Interviewer: The starting design is a nanobody against a DUF4065 domain-containing protein from Ferruginivarius sediminum.

Target: MTNVSSREGVVPTAKAIANFFIEKARDDGIVVDQLKLQKLIFYAHAWHLAYELGPLFPDDIEAWPHGPVIRDVYVEFADNGRLPISRLASDFDGTKPSTGNAPGRTQQLLNAVWSRYKGYTGIQLSNATHGEGEPWSQIQRAYGSLERKPRIPNELIERTFRRKLESAS

Nanobody: QVQLVESGGGLVRTGGSLRLSCAASGSNISSNVRKWYRQAPGLQREWIATIFPDGGKTYASSVEGRFTGSRENEETVYLYLNNLEPEDTAVYYCEVLIFSEFGKYWGQGTQVTVSS

In silico complex, binder last:
Amino acid sequence: MTNVSSREGVVPTAKAIANFFIEKARDDGIVVDQLKLQKLIFYAHAWHLAYELGPLFPDDIEAWPHGPVIRDVYVEFADNGRLPISRLASDFDGTKPSTGNAPGRTQQLLNAVWSRYKGYTGIQLSNATHGEGEPWSQIQRAYGSLERKPRIPNELIERTFRRKLESAS
Amino acid sequence: QVQLVESGGGLVRTGGSLRLSCAASGSNISSNVRKWYRQAPGLQREWIATIFPDGGKTYASSVEGRFTGSRENEETVYLYLNNLEPEDTAVYYCEVLIFSEFGKYWGQGTQVTVSS
Repeated sequence: MTNVSSREGVVPTAKAIANFFIEKARDDGIVVDQLKLQKLIFYAHAWHLAYELGPLFPDDIEAWPHGPVIRDVYVEFADNGRLPISRLASDFDGTKPSTGNAPGRTQQLLNAVWSRYKGYTGIQLSNATHGEGEPWSQIQRAYGSLERKPRIPNELIERTFRRKLESAS
Repeated sequence: QVQLVESGGGLVRTGGSLRLSCAASGSNISSNVRKWYRQAPGLQREWIATIFPDGGKTYASSVEGRFTGSRENEETVYLYLNNLEPEDTAVYYCEVLIFSEFGKYWGQGTQVTVSS
């Protein structure tokens, strides 16, 4: 259900972030399927945390066999299967959530994430999330099984991606 | 390659003020987060302020109300230190986190000394 209160009182949802990437893909002529979309949303959230901008969205991120997943976005496009996504996600009332009212720093980060990752396939991005020490890999090790699709905590994501910033310098 | 240079430190009496500068140079200085830290002798480095690429700012409680950050452009930010106390004596460091490179860089620091 979409909250119709002031946008200043509502944080962007994962669906809003999905729509940012769907629109960028459309504008750039780049194919995005569900797998790639999920990973783009994950990396956007992870870097937003690492750059100390806070959580990008309030939605939980779950550890699934093919990497991190945001369930609400998965459900939105489940009937698409593995086909390219060409439509925007909708809220319950039919509106298309957007990132237009997000802080400037958030919009700047989303653009940088798209630029960095747009050339990778969903499979390449999924494989990257399975790397040793990655947040998904740590959850997989801790739980031993992903049958329950355990949540990946923001604190784990933030610590891991902050370390990547230190290694890059 | 990115280089950061802090400047504006010095010796000041209790109650005095200083303006620190942090200038980034190099290729591809785009949207970035600037952070100020300080390290007093024998203590761990302490975060004190963050200046976001859109001009937003956050401060450690220890300096809020006395220190003010500002951004001139992508390359240069300032930290205004007001009502300085001897406990503010430290080397002040600037850090830049650059979105386009997914990396971070540190400066060499500038000494601030506050006398009674």

How does it sit?

Designer: Its CDR3 lies against target helices around Trp47, Tyr51 and Leu165, while CDR2 meets the target's Arg105 and CDR1 its Gln108. Numbering is sequential along each chain. Every structure and outcome here is computed, with no experimental confirmation. Each step is compared with the incumbent, the best design so far.

Interviewer: Does F52Y gain or lose affinity?

Designer: Neither; predicted affinity is about unchanged, so the incumbent stays. Either ring at this CDR2 position packs against the target's Leu53 and Arg105. Tyrosine adds a hydrogen bond to the target's Glu52 backbone, perhaps only repaying the cost of shedding water.

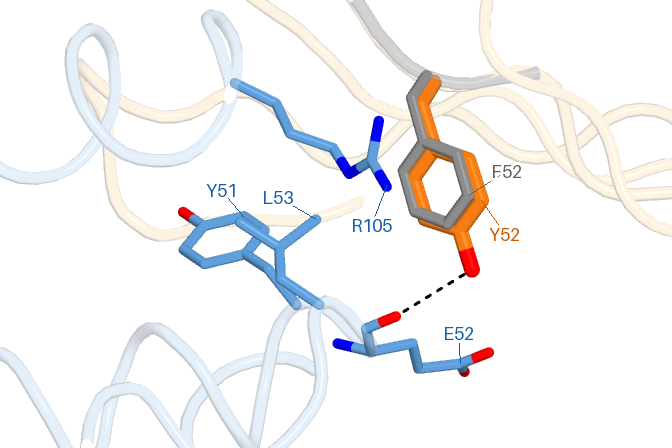
F52Y near target Tyr51, Glu52, Leu53 and Arg105, with the old side chain gray, the new one orange and target residues blue. Here and below, any dashes link polar atoms that lie close in one sampled model; the description keeps to bonds found in a majority of the models.

Interviewer: Following S31Y, how does binding compare with the incumbent?

Designer: It is predicted to be far worse. Ser31 in CDR1 touches and hydrogen-bonds to the target's Gln108. With tyrosine, no reliable pose emerges, possibly because the ring is too bulky.

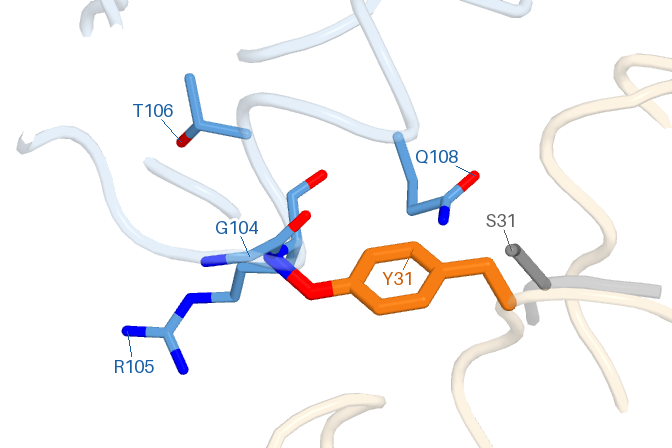
S31Y beside target Arg105 and Gln108.

Interviewer: What would you expect L97P/F102Y to do to binding?

Designer: Probably weaken it greatly, and the placement becomes uncertain. In CDR3, Leu97 rests on the target's Tyr51, and Phe102 on its Trp47, Tyr51, Val113 and Arg116. Proline could distort the loop, or the new hydroxyl could suit that largely nonpolar patch poorly.

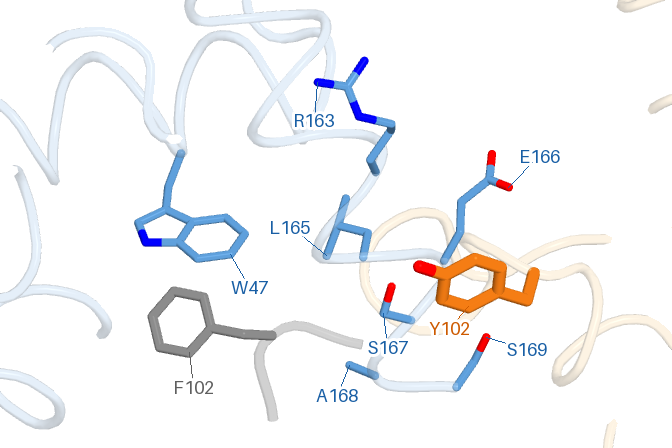
F102Y laid onto the earlier pose, near target Trp47 and Leu165.

Interviewer: L97I: good idea or bad idea for binding?

Designer: Bad idea; predicted binding drops. Isoleucine keeps the target's Tyr51 and reaches its Leu165. The binder's Phe99 gains a backbone hydrogen bond to Tyr51, but Phe102 stops packing on that ring. Branching nearer the backbone may shift the loop unfavorably.

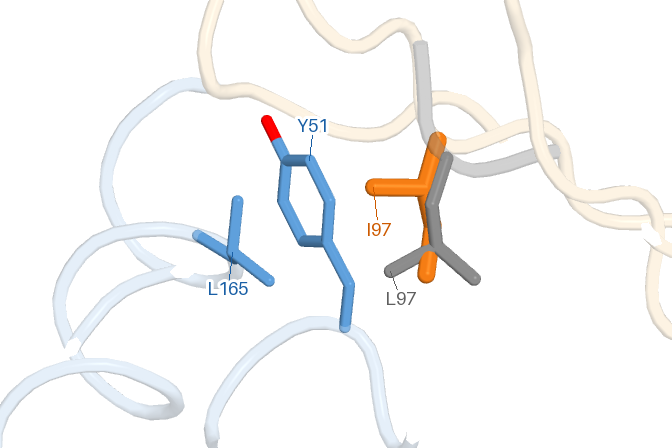
L97I with target Tyr51 and Leu165.

Interviewer: Does G103A make the binder stickier?

Designer: Yes, stickier in the prediction, and it becomes the incumbent. Either residue at this CDR3 position only grazes the target's Tyr51, Leu165 and Ala168, while neighboring Phe102 trades packing on Tyr51 for the target's Ala112. Alanine is less flexible than glycine, so it may steady the loop.

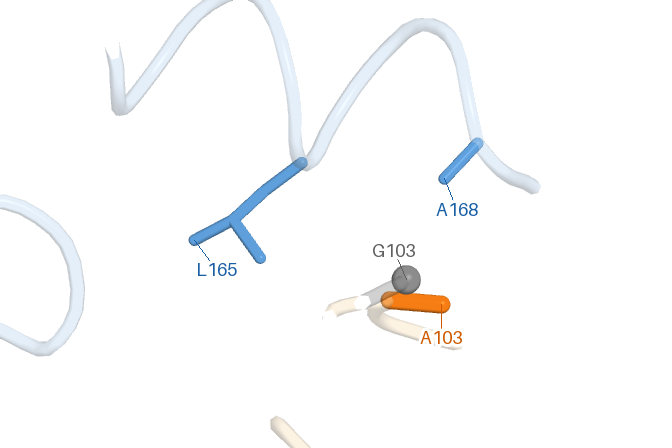
G103A near target Leu165 and Ala168.

Interviewer: Does the S31N variant gain or lose affinity?

Designer: It loses predicted affinity. In this incumbent, Ser31 simply touches the target's Gln108, and asparagine adds a hydrogen bond. However, the binder's Asp54 loses contact with target Gly104, and Phe102 loses its backbone hydrogen bond to target Tyr51. The larger residue may nudge the binder out of position.

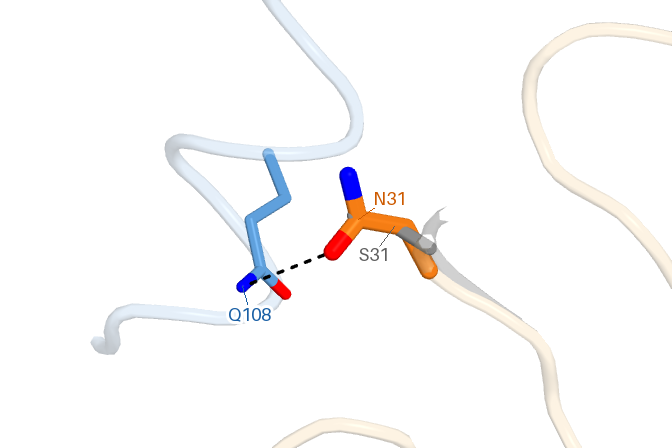
S31N beside target Gln108.

Interviewer: After D54S/F99D, how does the binder compare?

Designer: It is modelled as binding far worse, without a dependable pose. Asp54 in CDR2 forms a salt bridge with the target's Arg105, and Phe99 in CDR3 nestles against its Tyr51, Gln108 and Leu109. Serine removes the charge pairing, while aspartate brings charge to a site that held a nonpolar ring. Either could be responsible.

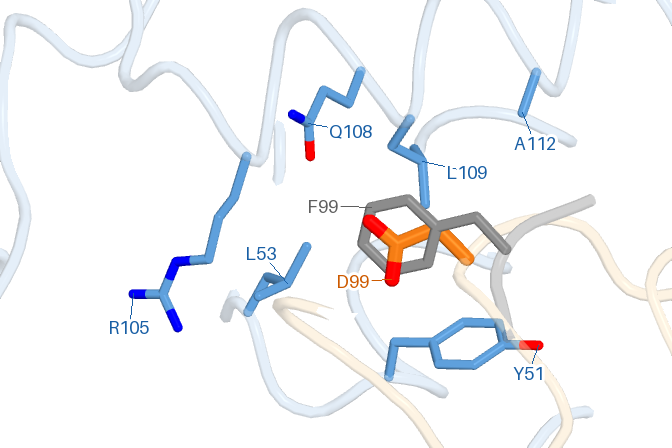
F99D among target Tyr51, Gln108 and Leu109.

Interviewer: What should Y59F/L97H do to binding strength?

Designer: Probably weaken it sharply. Position 59 in CDR2 makes no lasting target contact with either ring, and His97 touches the target's Tyr51 as leucine did. The contacts don't explain the loss, though histidine's polarity is a suspect.

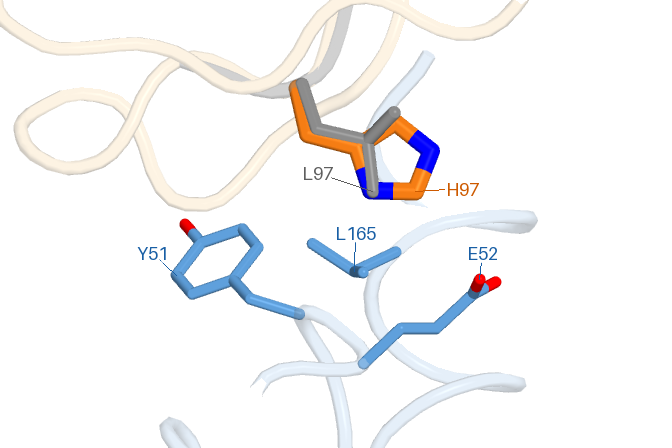
L97H near target Tyr51, Glu52 and Leu165.

Interviewer: Is F99A a good or bad idea?

Designer: A very bad one for predicted binding, and no trustworthy pose remains. A methyl group cannot span the target's Tyr51, Gln108 and Leu109 as the ring does. Since this change stands alone, it points to Phe99 as an anchor.

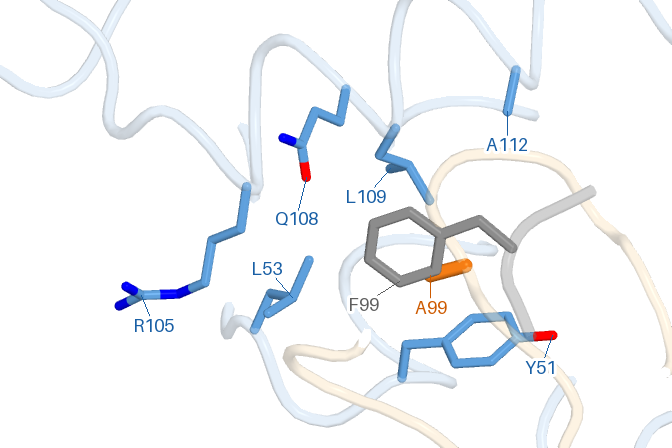
F99A with target Tyr51, Gln108 and Leu109.

Interviewer: Is the binder stickier with V33E/I98L?

Designer: No, it is predicted to be much less sticky, with its position unresolved. Val33 in CDR1 just brushes the target's Tyr51 and Leu53, and Ile98 in CDR3 hydrogen-bonds to Tyr51 through its backbone. Glutamate may be unwelcome beside those largely nonpolar residues, or leucine may reshape the loop.

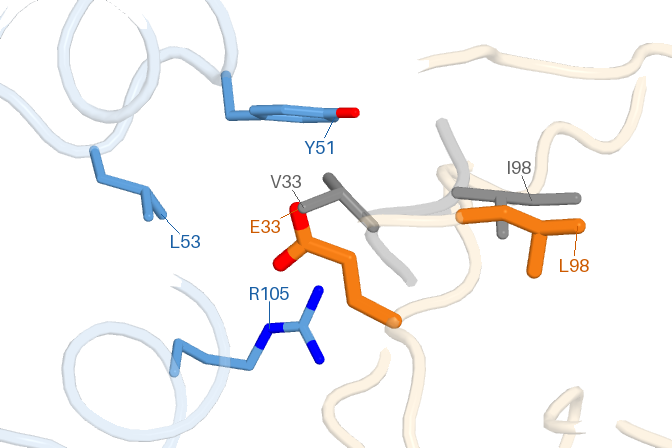
V33E/I98L near target Tyr51, Leu53 and Arg105.

Interviewer: Does F102V gain affinity or lose it?

Designer: It loses affinity in the model. Valine still reaches the target's Trp47 and Arg116, but not Ala112 or Val113, and the backbone hydrogen bond to Tyr51 goes. The binder's Lys104 also loses its salt bridge with target Glu166. Valine seems too small to fill the site.

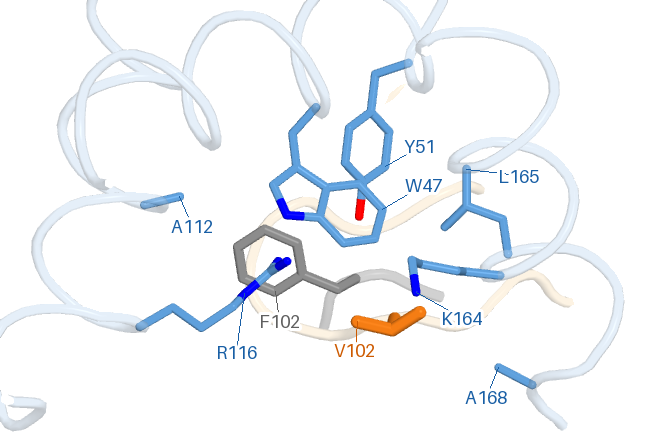
F102V near target Trp47, Ala112 and Arg116.

Interviewer: Following S31V/A103G, how does it compare with the incumbent?

Designer: Predicted binding is far worse. Val31 still touches the target's Gln108, and Gly103 skims the same residues as alanine, so the contacts reveal little. Restoring glycine undoes the earlier gain, and branched valine may add a penalty.

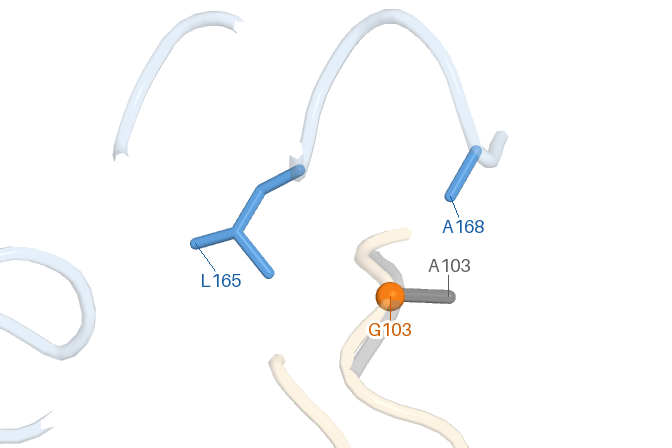
A103G beside target Leu165 and Ala168.

Interviewer: What do you expect from D54Y/F102W?

Designer: Probably weaker binding, in a different pose. Tyr54 gives up the salt bridge to target Arg105 and meets the target's Glu52 and Leu53 instead. Trp102 keeps phenylalanine's packing partners and hydrogen-bonds to the target's Ala112 backbone, but loses the bond to Tyr51. The missing charge pair may matter, though the changes aren't separated.

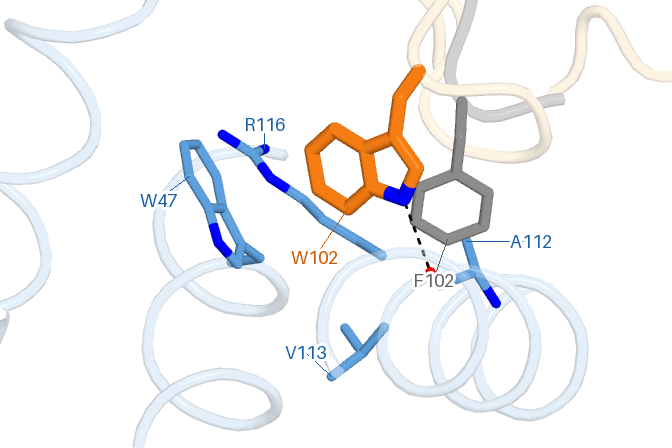
F102W with target Trp47, Ala112, Val113 and Arg116, the old binder laid onto the new pose.

Interviewer: F102R: good or bad for binding?

Designer: Bad; predicted binding plunges, and no convincing pose is found. Arginine would bring charge to the target's Trp47, Ala112 and Val113, close to its positive Arg116. That site appears to need a nonpolar occupant.

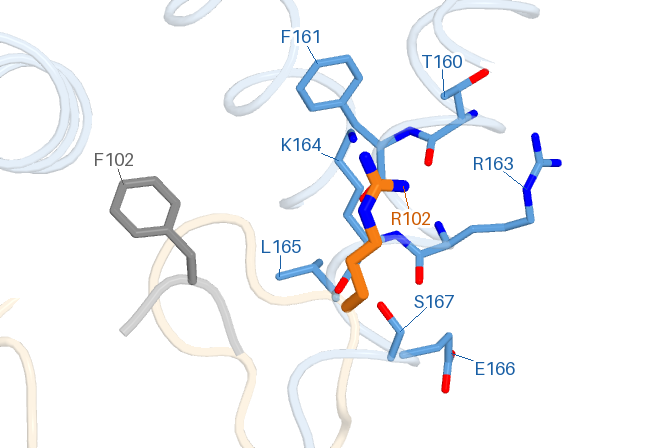
F102R laid onto the earlier pose, near target Lys164, Leu165 and Glu166.

Interviewer: Does D54Y/F99I make it stickier?

Designer: No, far less sticky by prediction, and the pose shifts. Tyr54 hydrogen-bonds to target Arg105 but cannot form the salt bridge. Ile99 keeps the target's Tyr51 and Leu109, losing Gln108 and the backbone bond to Tyr51. The binder's Lys35 also loses its salt bridge to target Glu52. New contacts, including binder Val33 on Tyr51, apparently don't compensate.

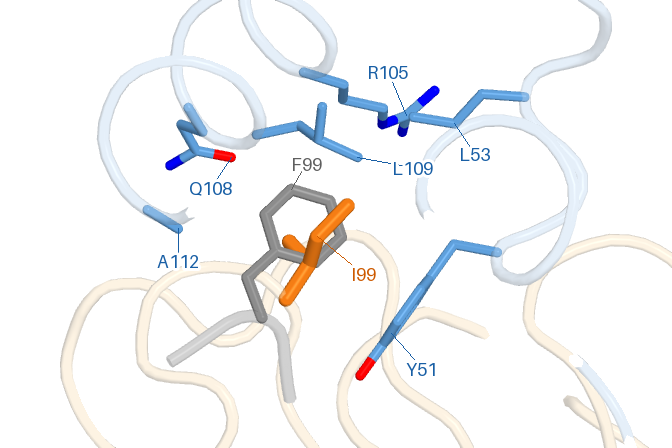
F99I among target Tyr51, Gln108 and Leu109.

Interviewer: Does F52L/D54L gain or lose affinity?

Designer: It loses a great deal of predicted affinity, and its placement is unclear. Both CDR2 residues contact the target's Arg105. Leucines offer that arginine neither an aromatic face nor an opposite charge, and either loss could matter.

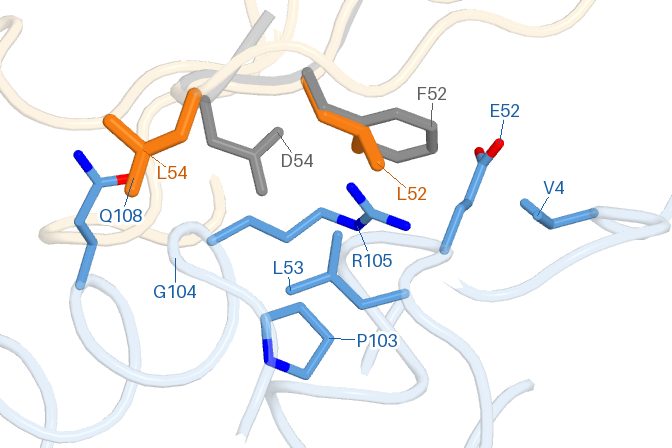
F52L/D54L laid onto the earlier pose, near target Leu53 and Arg105.

Interviewer: After G56V/K104A, how does binding compare with the incumbent?

Designer: It is predicted to be better, and this becomes the incumbent. In CDR2, Gly56 hardly reached the target's Arg105, whereas valine packs against its Arg7. In CDR3, Ala104 gives up the salt bridge to target Glu166 but still touches Leu165 and Glu166, and its backbone hydrogen-bonds to the target's Leu165 backbone and Ser169. The binder's Trp106 gains a hydrogen bond to Glu166.

Like charges also draw close: binder Lys35 to target Arg162, and binder Glu95 to Glu166. A snugger fit may outweigh them, but neither change can take the credit alone.

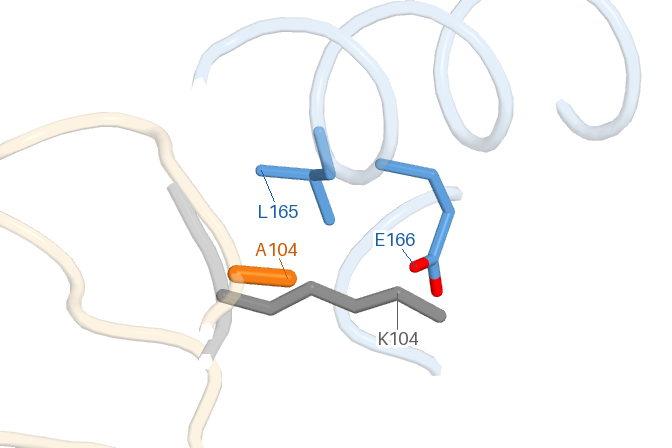
K104A with target Leu165 and Glu166.

Interviewer: Which design is best overall?

Designer: The one carrying G56V/G103A/K104A, predicted to bind far better than the start, with a confidently modelled interface.

Final design: QVQLVESGGGLVRTGGSLRLSCAASGSNISSNVRKWYRQAPGLQREWIATIFPDGVKTYASSVEGRFTGSRENEETVYLYLNNLEPEDTAVYYCEVLIFSEFAAYWGQGTQVTVSS

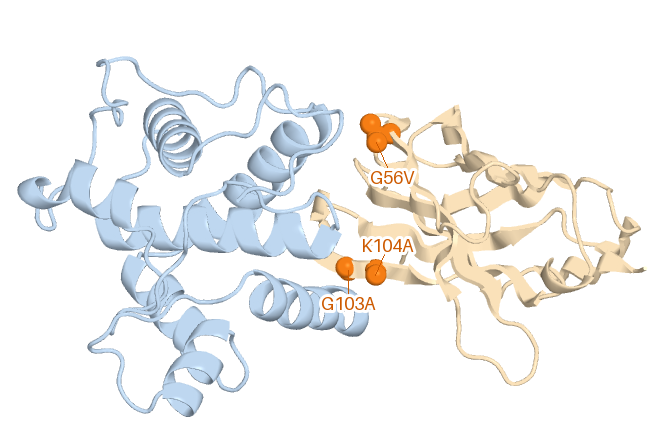
The final complex, target pale blue and binder pale orange, with side chains that differ from the start as orange spheres.

Interviewer: What does this target want from a binder?

Designer: The predictions favor CDR3 phenylalanines: Phe99 against the target's Tyr51, Gln108 and Leu109, and Phe102 against its Trp47, Ala112, Val113 and Arg116. They favor Leu97 on Tyr51, with the loop's backbone hydrogen-bonded to that tyrosine. In CDR2, they favor an aromatic residue at 52 and Asp54 facing target Arg105, although Asp54 is only ever replaced alongside another change. Small Ser31 suits the spot by Gln108, and Lys35 pairs with target Glu52.

Near the target's C-terminus, they favor alanine at binder position 103, and alanine at 104 in combination with Val56. They argue against enlarging residue 31, shrinking either CDR3 ring, putting charge in its place, or assuming that an extra hydrogen bond will raise predicted affinity.